Changes to a minibinder against tail completion protein

The target is tail completion protein: MTALSPPSFTTGLWAQQDAAQMVRDLLRKNADDPKMIVAHMPDKWHRGKPAVIVVESDGVSRTSRGFTKEIVRIRVQAKDGPAARKLITLVDAFLTTPSPQRFNIAIRPATGIIAGPDSRIGGWYASATYTVVSNRKVI

The starting binder is: HHITVEEALRQHGISPDEVEERHRAIQGDDDIELLVVGRTPDEVRVLVRYNYDMTMIVDFTPEEFAELLEDYQ

In silico complex, binder last:
Amino acid sequence: MTALSPPSFTTGLWAQQDAAQMVRDLLRKNADDPKMIVAHMPDKWHRGKPAVIVVESDGVSRTSRGFTKEIVRIRVQAKDGPAARKLITLVDAFLTTPSPQRFNIAIRPATGIIAGPDSRIGGWYASATYTVVSNRKVI
Amino acid sequence: HHITVEEALRQHGISPDEVEERHRAIQGDDDIELLVVGRTPDEVRVLVRYNYDMTMIVDFTPEEFAELLEDYQ
């Protein structure tokens, strides 16, 4: 009796998830002001505008059947150095603290925090990158 | 750096007694450990320990998990 179909080594397609979007969603779910978490720097931002937290992918570093490893960059833009440093520090603490609410994603620091004045658009930036592992999903 | 299995379980609120299966695979340079910590008809709950220092909970369907393990053999 043939109880099994012939095996298919790709019976489903294992799709990469959007790690930057997952990080944005995680931050938005836990932020007092979810609108400050964005995918791209707003046009014409200047230091009189509200601070933003920009979350983007810096690229995939490894893919396997069930998992993708990716670098995600966090950039805070704020009116001054203390504001930028405060925000990136809170984001870093949140991302690097283990949490039961964190399914399907593992995050650790990749680079440390760097910060400085932004001579191009004004205000101050603070930036850090994180290694993010997420499960791939069958589609 | 390295997170022990016991520490990973603690970080995710899982008792060691809940671990039902343990699987490990090397995928390229990455060492992936899968600790099954719960099964229902609809899902397999797995604590993933990726390269010893990155951990997460993933809920697979039974079919997804079976396919993943088959590929890891």

All structures and binding outcomes here were predicted by computation, and none comes from an experiment.

Step 1. The binder with Ile57Thr + Phe60Val was predicted to bind far more weakly than the starting design, the initial reference. In binder strand 4, Thr57 kept isoleucine's contact with target Phe103 and backbone hydrogen bond to target Asn104. Phe60 had grazed target Trp14 and Phe67, whereas Val60 made no lasting contact. Lost hydrophobic bulk at either position may have been responsible.

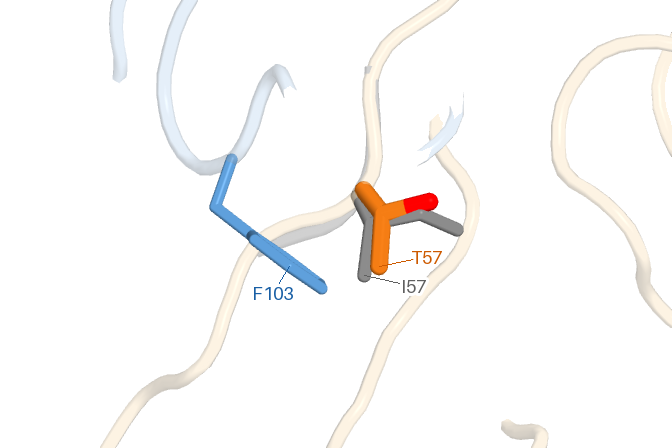
Ile57Thr beside target Phe103, with the old side chain gray, the new one orange and target residues blue. Throughout, dashed lines are the polar contacts of just the one model drawn; some don't hold up in repeat predictions, and the text doesn't count them.

Step 2. With Gln11Arg + Gly13Asp, binding was expected to improve. Arg11 in helix 1 lay against target Pro98, as glutamine had, while loop residue Asp13 added contact with target Pro100. Binder His12 and Ile57 gained hydrogen bonds to the backbone of target Pro100 and Arg102, respectively. The pair seemed to seat this target loop better and was carried into the reference.

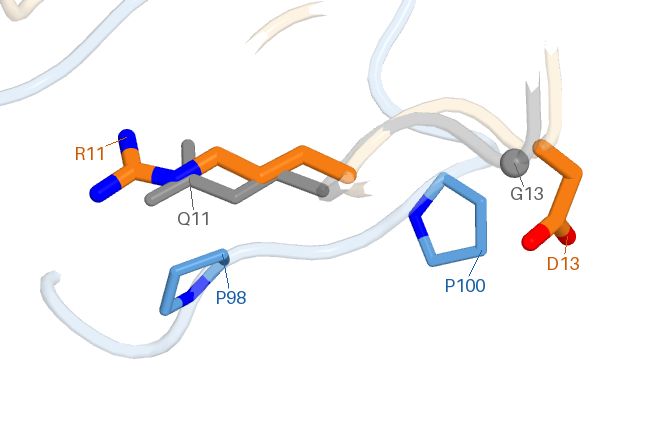
Gln11Arg + Gly13Asp with target Pro98 and Pro100.

Step 3. The predicted effect of Arg11Phe + Tyr50Lys was strongly negative. No reliable binding arrangement emerged, so the new contacts were unknown. Tyr50 in strand 3 had rested on target Phe67 and Val133, a hydrophobic patch probably ill suited to lysine, though losing Arg11 beside target Pro98 could also have mattered.

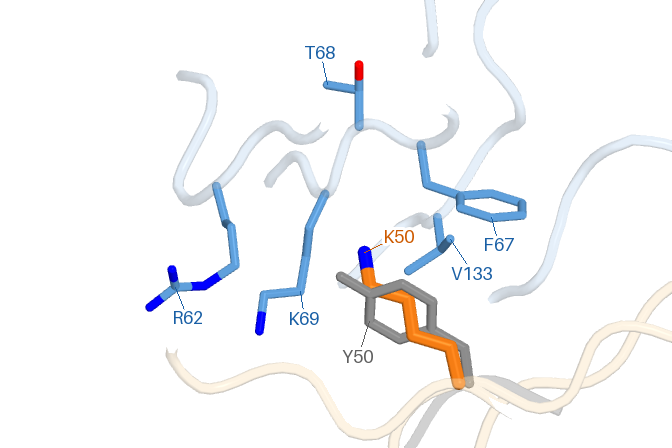
Tyr50Lys overlaid on the reference pose, with target Arg62, Phe67, Lys69 and Val133.

Step 4. The Asp71Glu variant's modelled grip was about as tight as before. Either acid in helix 2 touched target Arg65 and formed a salt bridge with it, so the extra length apparently added little. Asp71 stayed.

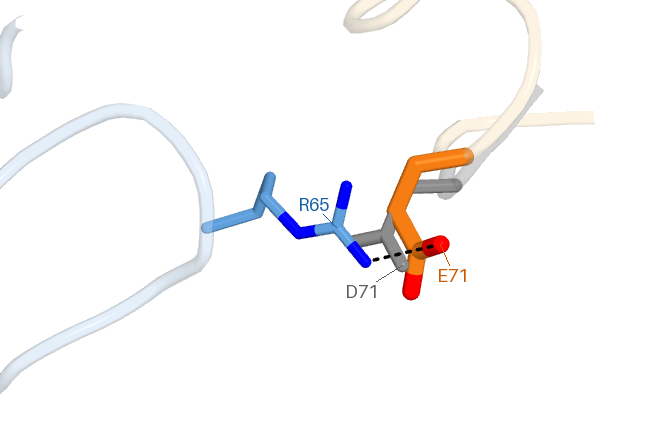
Asp71Glu with target Arg65.

Step 5. The binder carrying Asp30Ser + Leu34Tyr, both in strand 2, fell short of the reference in predicted binding. Asp30 had formed salt bridges with target Arg62 and Lys69, but serine only brushed Arg62. Tyr34 retained leucine's contact with target Phe67. The missing charge was the likelier cause, although the changes were not separated.

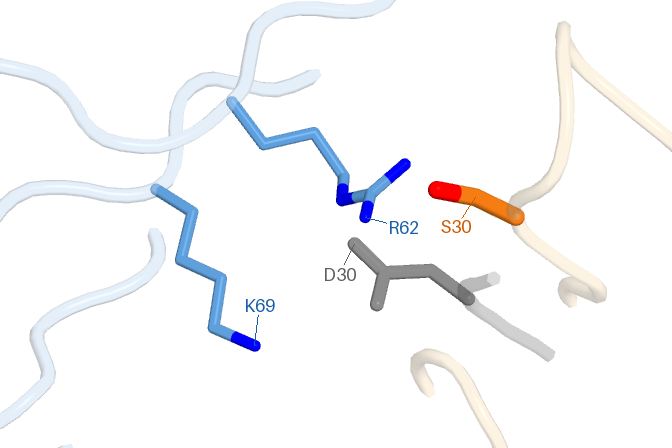
Asp30Ser with target Arg62 and Lys69.

Step 6. With Tyr50Ala + Met54Gln, binding was likely to be much poorer. Ala50 reached target Val133 but no longer Phe67. Met54 in strand 4 had nestled against target residues Ala106 to Arg108 and Thr131 to Val133. Glutamine touched Arg108 and hydrogen bonded to the backbone of Ala106 and Thr131, which apparently could not repay the pair's loss of hydrophobic packing.

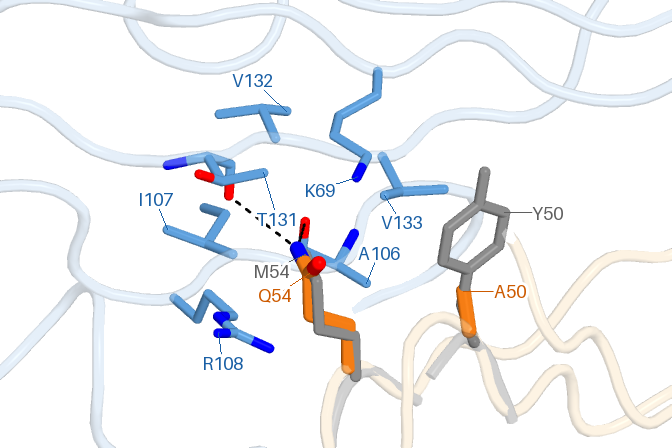
Tyr50Ala + Met54Gln with target Ala106, Ile107, Arg108, Thr131, Val132 and Val133.

Step 7. The computed effect of Gln27Ile was positive, and this variant became the reference. Both side chains in strand 1 sat against target Ser64, so the local contacts did not explain the gain. Isoleucine favors strands and may have steadied this one. Elsewhere, binder Glu70 gained a salt bridge with target Arg65.

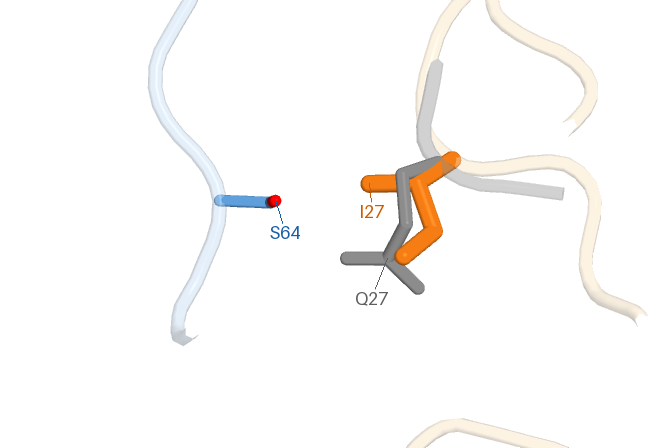
Gln27Ile with target Ser64.

Step 8. The Thr55Pro + Tyr72Phe variant's predicted hold was looser than before. Old and new residues alike only skimmed the target, position 55 at Ile105 and Ala106, and position 72 at Phe67. However, the hydrogen bonds gained in step 2 disappeared. Proline lacks a backbone NH and may have distorted strand 4, though the lost tyrosine hydroxyl could have contributed.

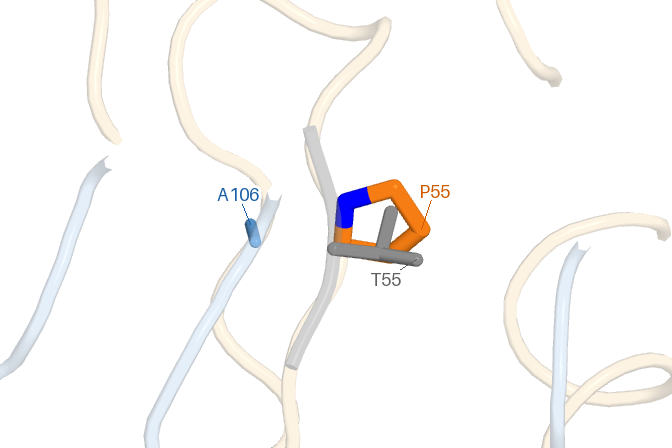
Thr55Pro with target Ala106.

Step 9. The binder with Val48Phe was predicted to underperform the reference by a wide margin. This strand 3 position still met target Phe67, but binder His12 lost its contacts with target Pro100, and binder Ile57 its hydrogen bond to target Arg102. The ring was probably too large for the space and shifted the binder.

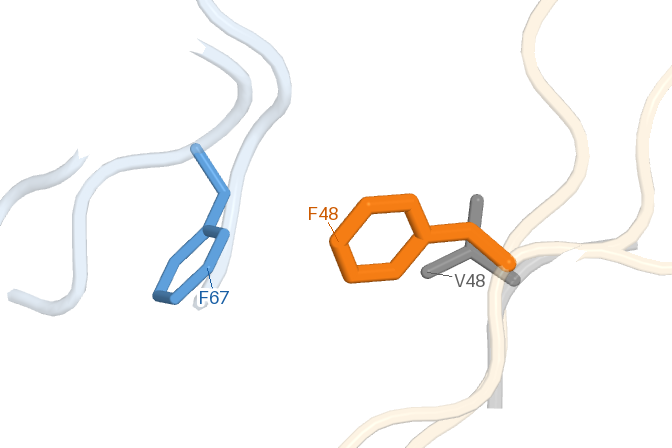
Val48Phe with target Phe67.

Step 10. With Arg45Lys + Glu64His, binding was expected to weaken. Arg45 in strand 3 had leaned on target Phe103, whereas lysine found no stable partner. His64 in helix 2 kept glutamate's contacts with target Trp14 and Val138, but binder Glu67 lost its hydrogen bond to Trp14. Arginine's flat guanidinium group may suit an aromatic neighbor better, though either change could have been responsible.

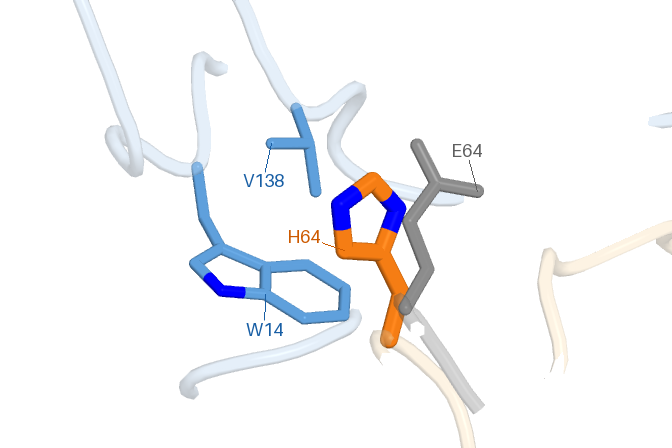
Glu64His with target Trp14 and Val138.

Step 11. The modelled effect of Asp30Gln was sharply negative, and the complex could not be placed with confidence. Neutral glutamine cannot replace aspartate's salt bridges to target Arg62 and Lys69. Together with step 5, this single change suggested that position 30 needed a negative charge.

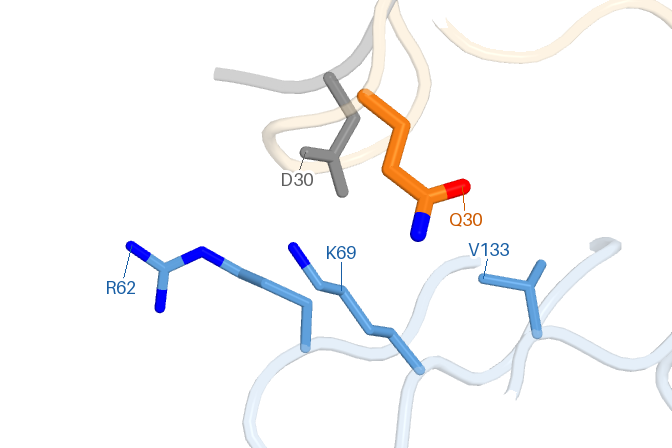
Asp30Gln with target Arg62, Lys69 and Val133.

Step 12. The Tyr50Leu + Asp59Leu variant's computed grip was much looser. Leu50 kept target Val133 but, like alanine, missed Phe67. Asp59 in strand 4 had hardly reached target Phe103, while Leu59 settled against it and hydrogen bonded through its backbone to target Asn104. Those gains may have been outweighed by losing the tyrosine ring.

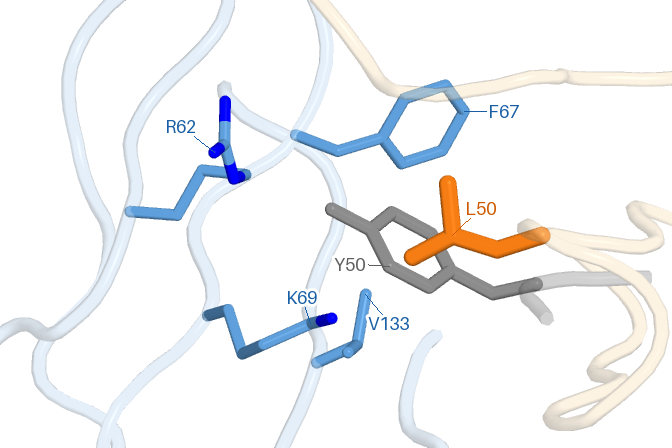
Tyr50Leu with target Arg62, Phe67, Lys69 and Val133.

Step 13. The binder with Arg11Val trailed the reference in predicted binding. Valine still touched target Pro98, but binder His12 and Asp13 stopped packing against target Pro100. A short, beta-branched residue is less suited to a helix than arginine and may have unsettled these neighbors.

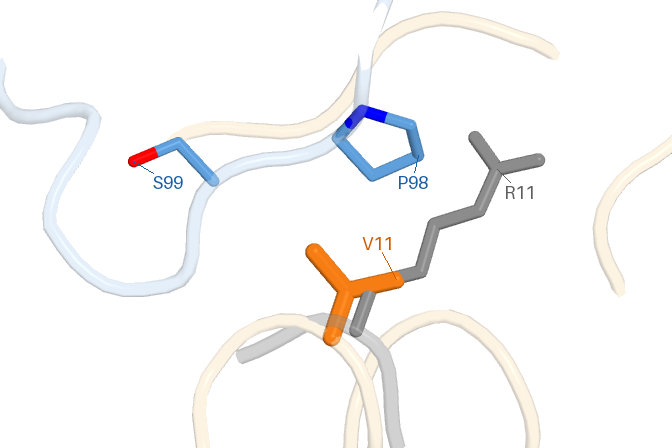
Arg11Val with target Pro98 and Ser99.

Step 14. With Asp30Glu + Ile57His, binding was likely to be comparable, and the reference stood. Glu30 preserved the salt bridges to target Arg62 and Lys69, suggesting that charge mattered more than length. His57 kept the contact with target Phe103 and the backbone hydrogen bond to target Asn104, but lost the one to target Arg102.

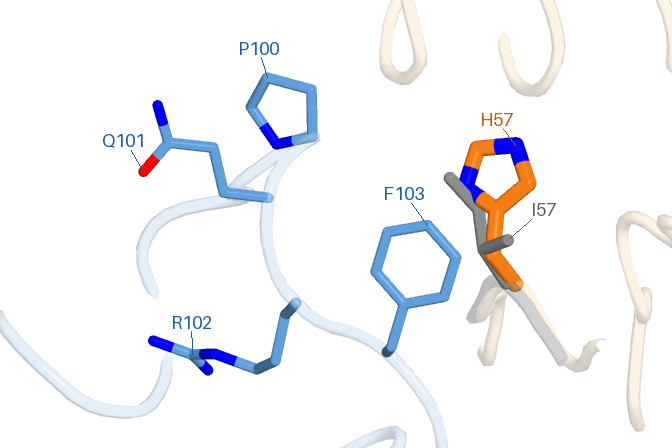
Ile57His with target Pro100, Gln101, Arg102 and Phe103.

Step 15. The predicted effect of Phe60Leu was neutral, so Phe60 stayed. Leucine rested against target Trp14 just as phenylalanine had. A sizeable hydrophobic side chain therefore seemed sufficient, while the smaller valine in step 1 had made no lasting contact.

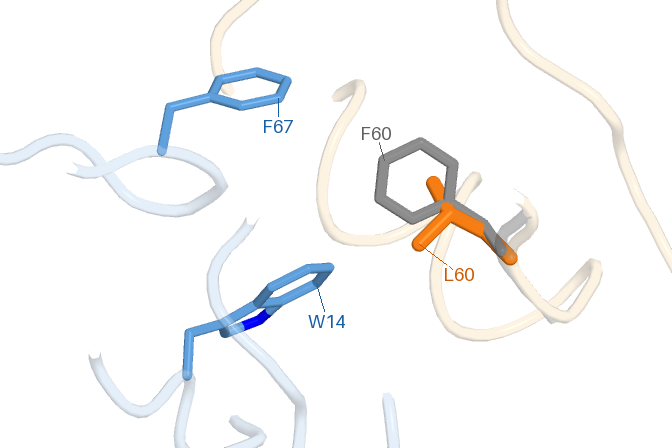
Phe60Leu with target Trp14 and Phe67.

Step 16. The Val48Met + Glu70Gln variant's modelled hold was weaker than the reference's. Met48 still met target Phe67, but binder Ile32 lost that contact and binder His12 lost target Pro100. In helix 2, Gln70 gave up glutamate's salt bridge and only grazed target Arg65. Crowding, as suspected in step 9, and lost charge were both plausible causes.

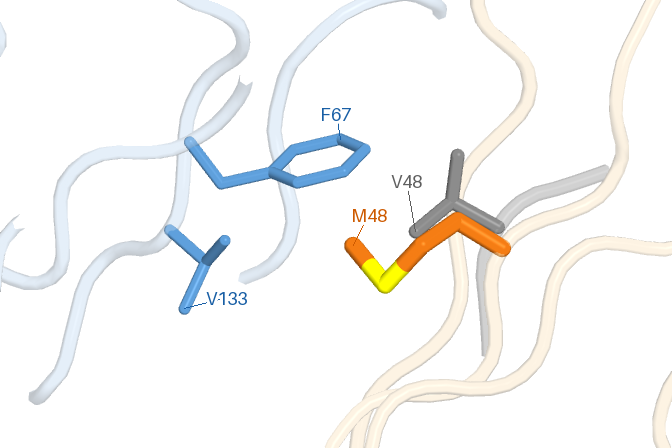
Val48Met with target Phe67 and Val133.

The best design was the step 7 reference, carrying Gln11Arg + Gly13Asp + Gln27Ile. It was predicted, with a confidently modelled interface, to bind far better than the start.

Its sequence is: HHITVEEALRRHDISPDEVEERHRAIIGDDDIELLVVGRTPDEVRVLVRYNYDMTMIVDFTPEEFAELLEDYQ

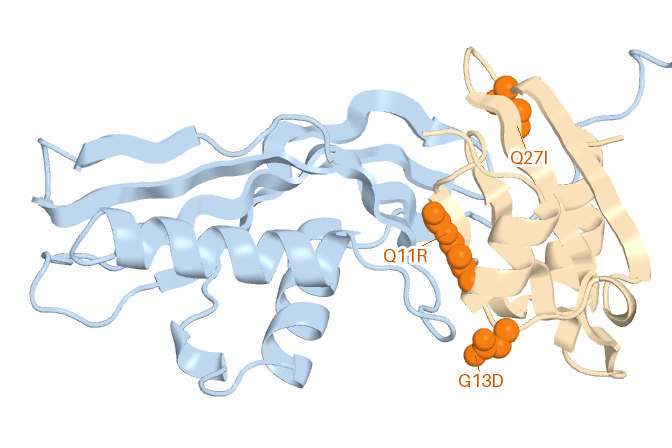
The final complex, with the target pale blue, the binder pale orange and side chains differing from the start as orange spheres.

For this target, the predictions favored a hydrophobic center. Binder Ile32, Leu34, a compact Val48 and an aromatic Tyr50 covered target Phe67, while Met54 and Met56 lay across the strands bearing target Ala106 and Val133. Binder Ile57 paired with the backbone at target Asn104, and phenylalanine or leucine at binder position 60 met target Trp14.

Around that center, they favored acids facing the target's basic residues: aspartate or glutamate at binder position 30 for target Arg62 and Lys69, and acidic helix 2 residues for target Arg65. They also favored binder Arg11 with Asp13 along the target's proline-rich loop, and Ile27 beside target Ser64.

The clearest things to avoid, from single changes, were neutral glutamine at binder position 30, a bulky ring at 48 and valine at 11. Paired changes also argued, less directly, against replacing binder Tyr50, making position 54 polar or putting proline in strand 4.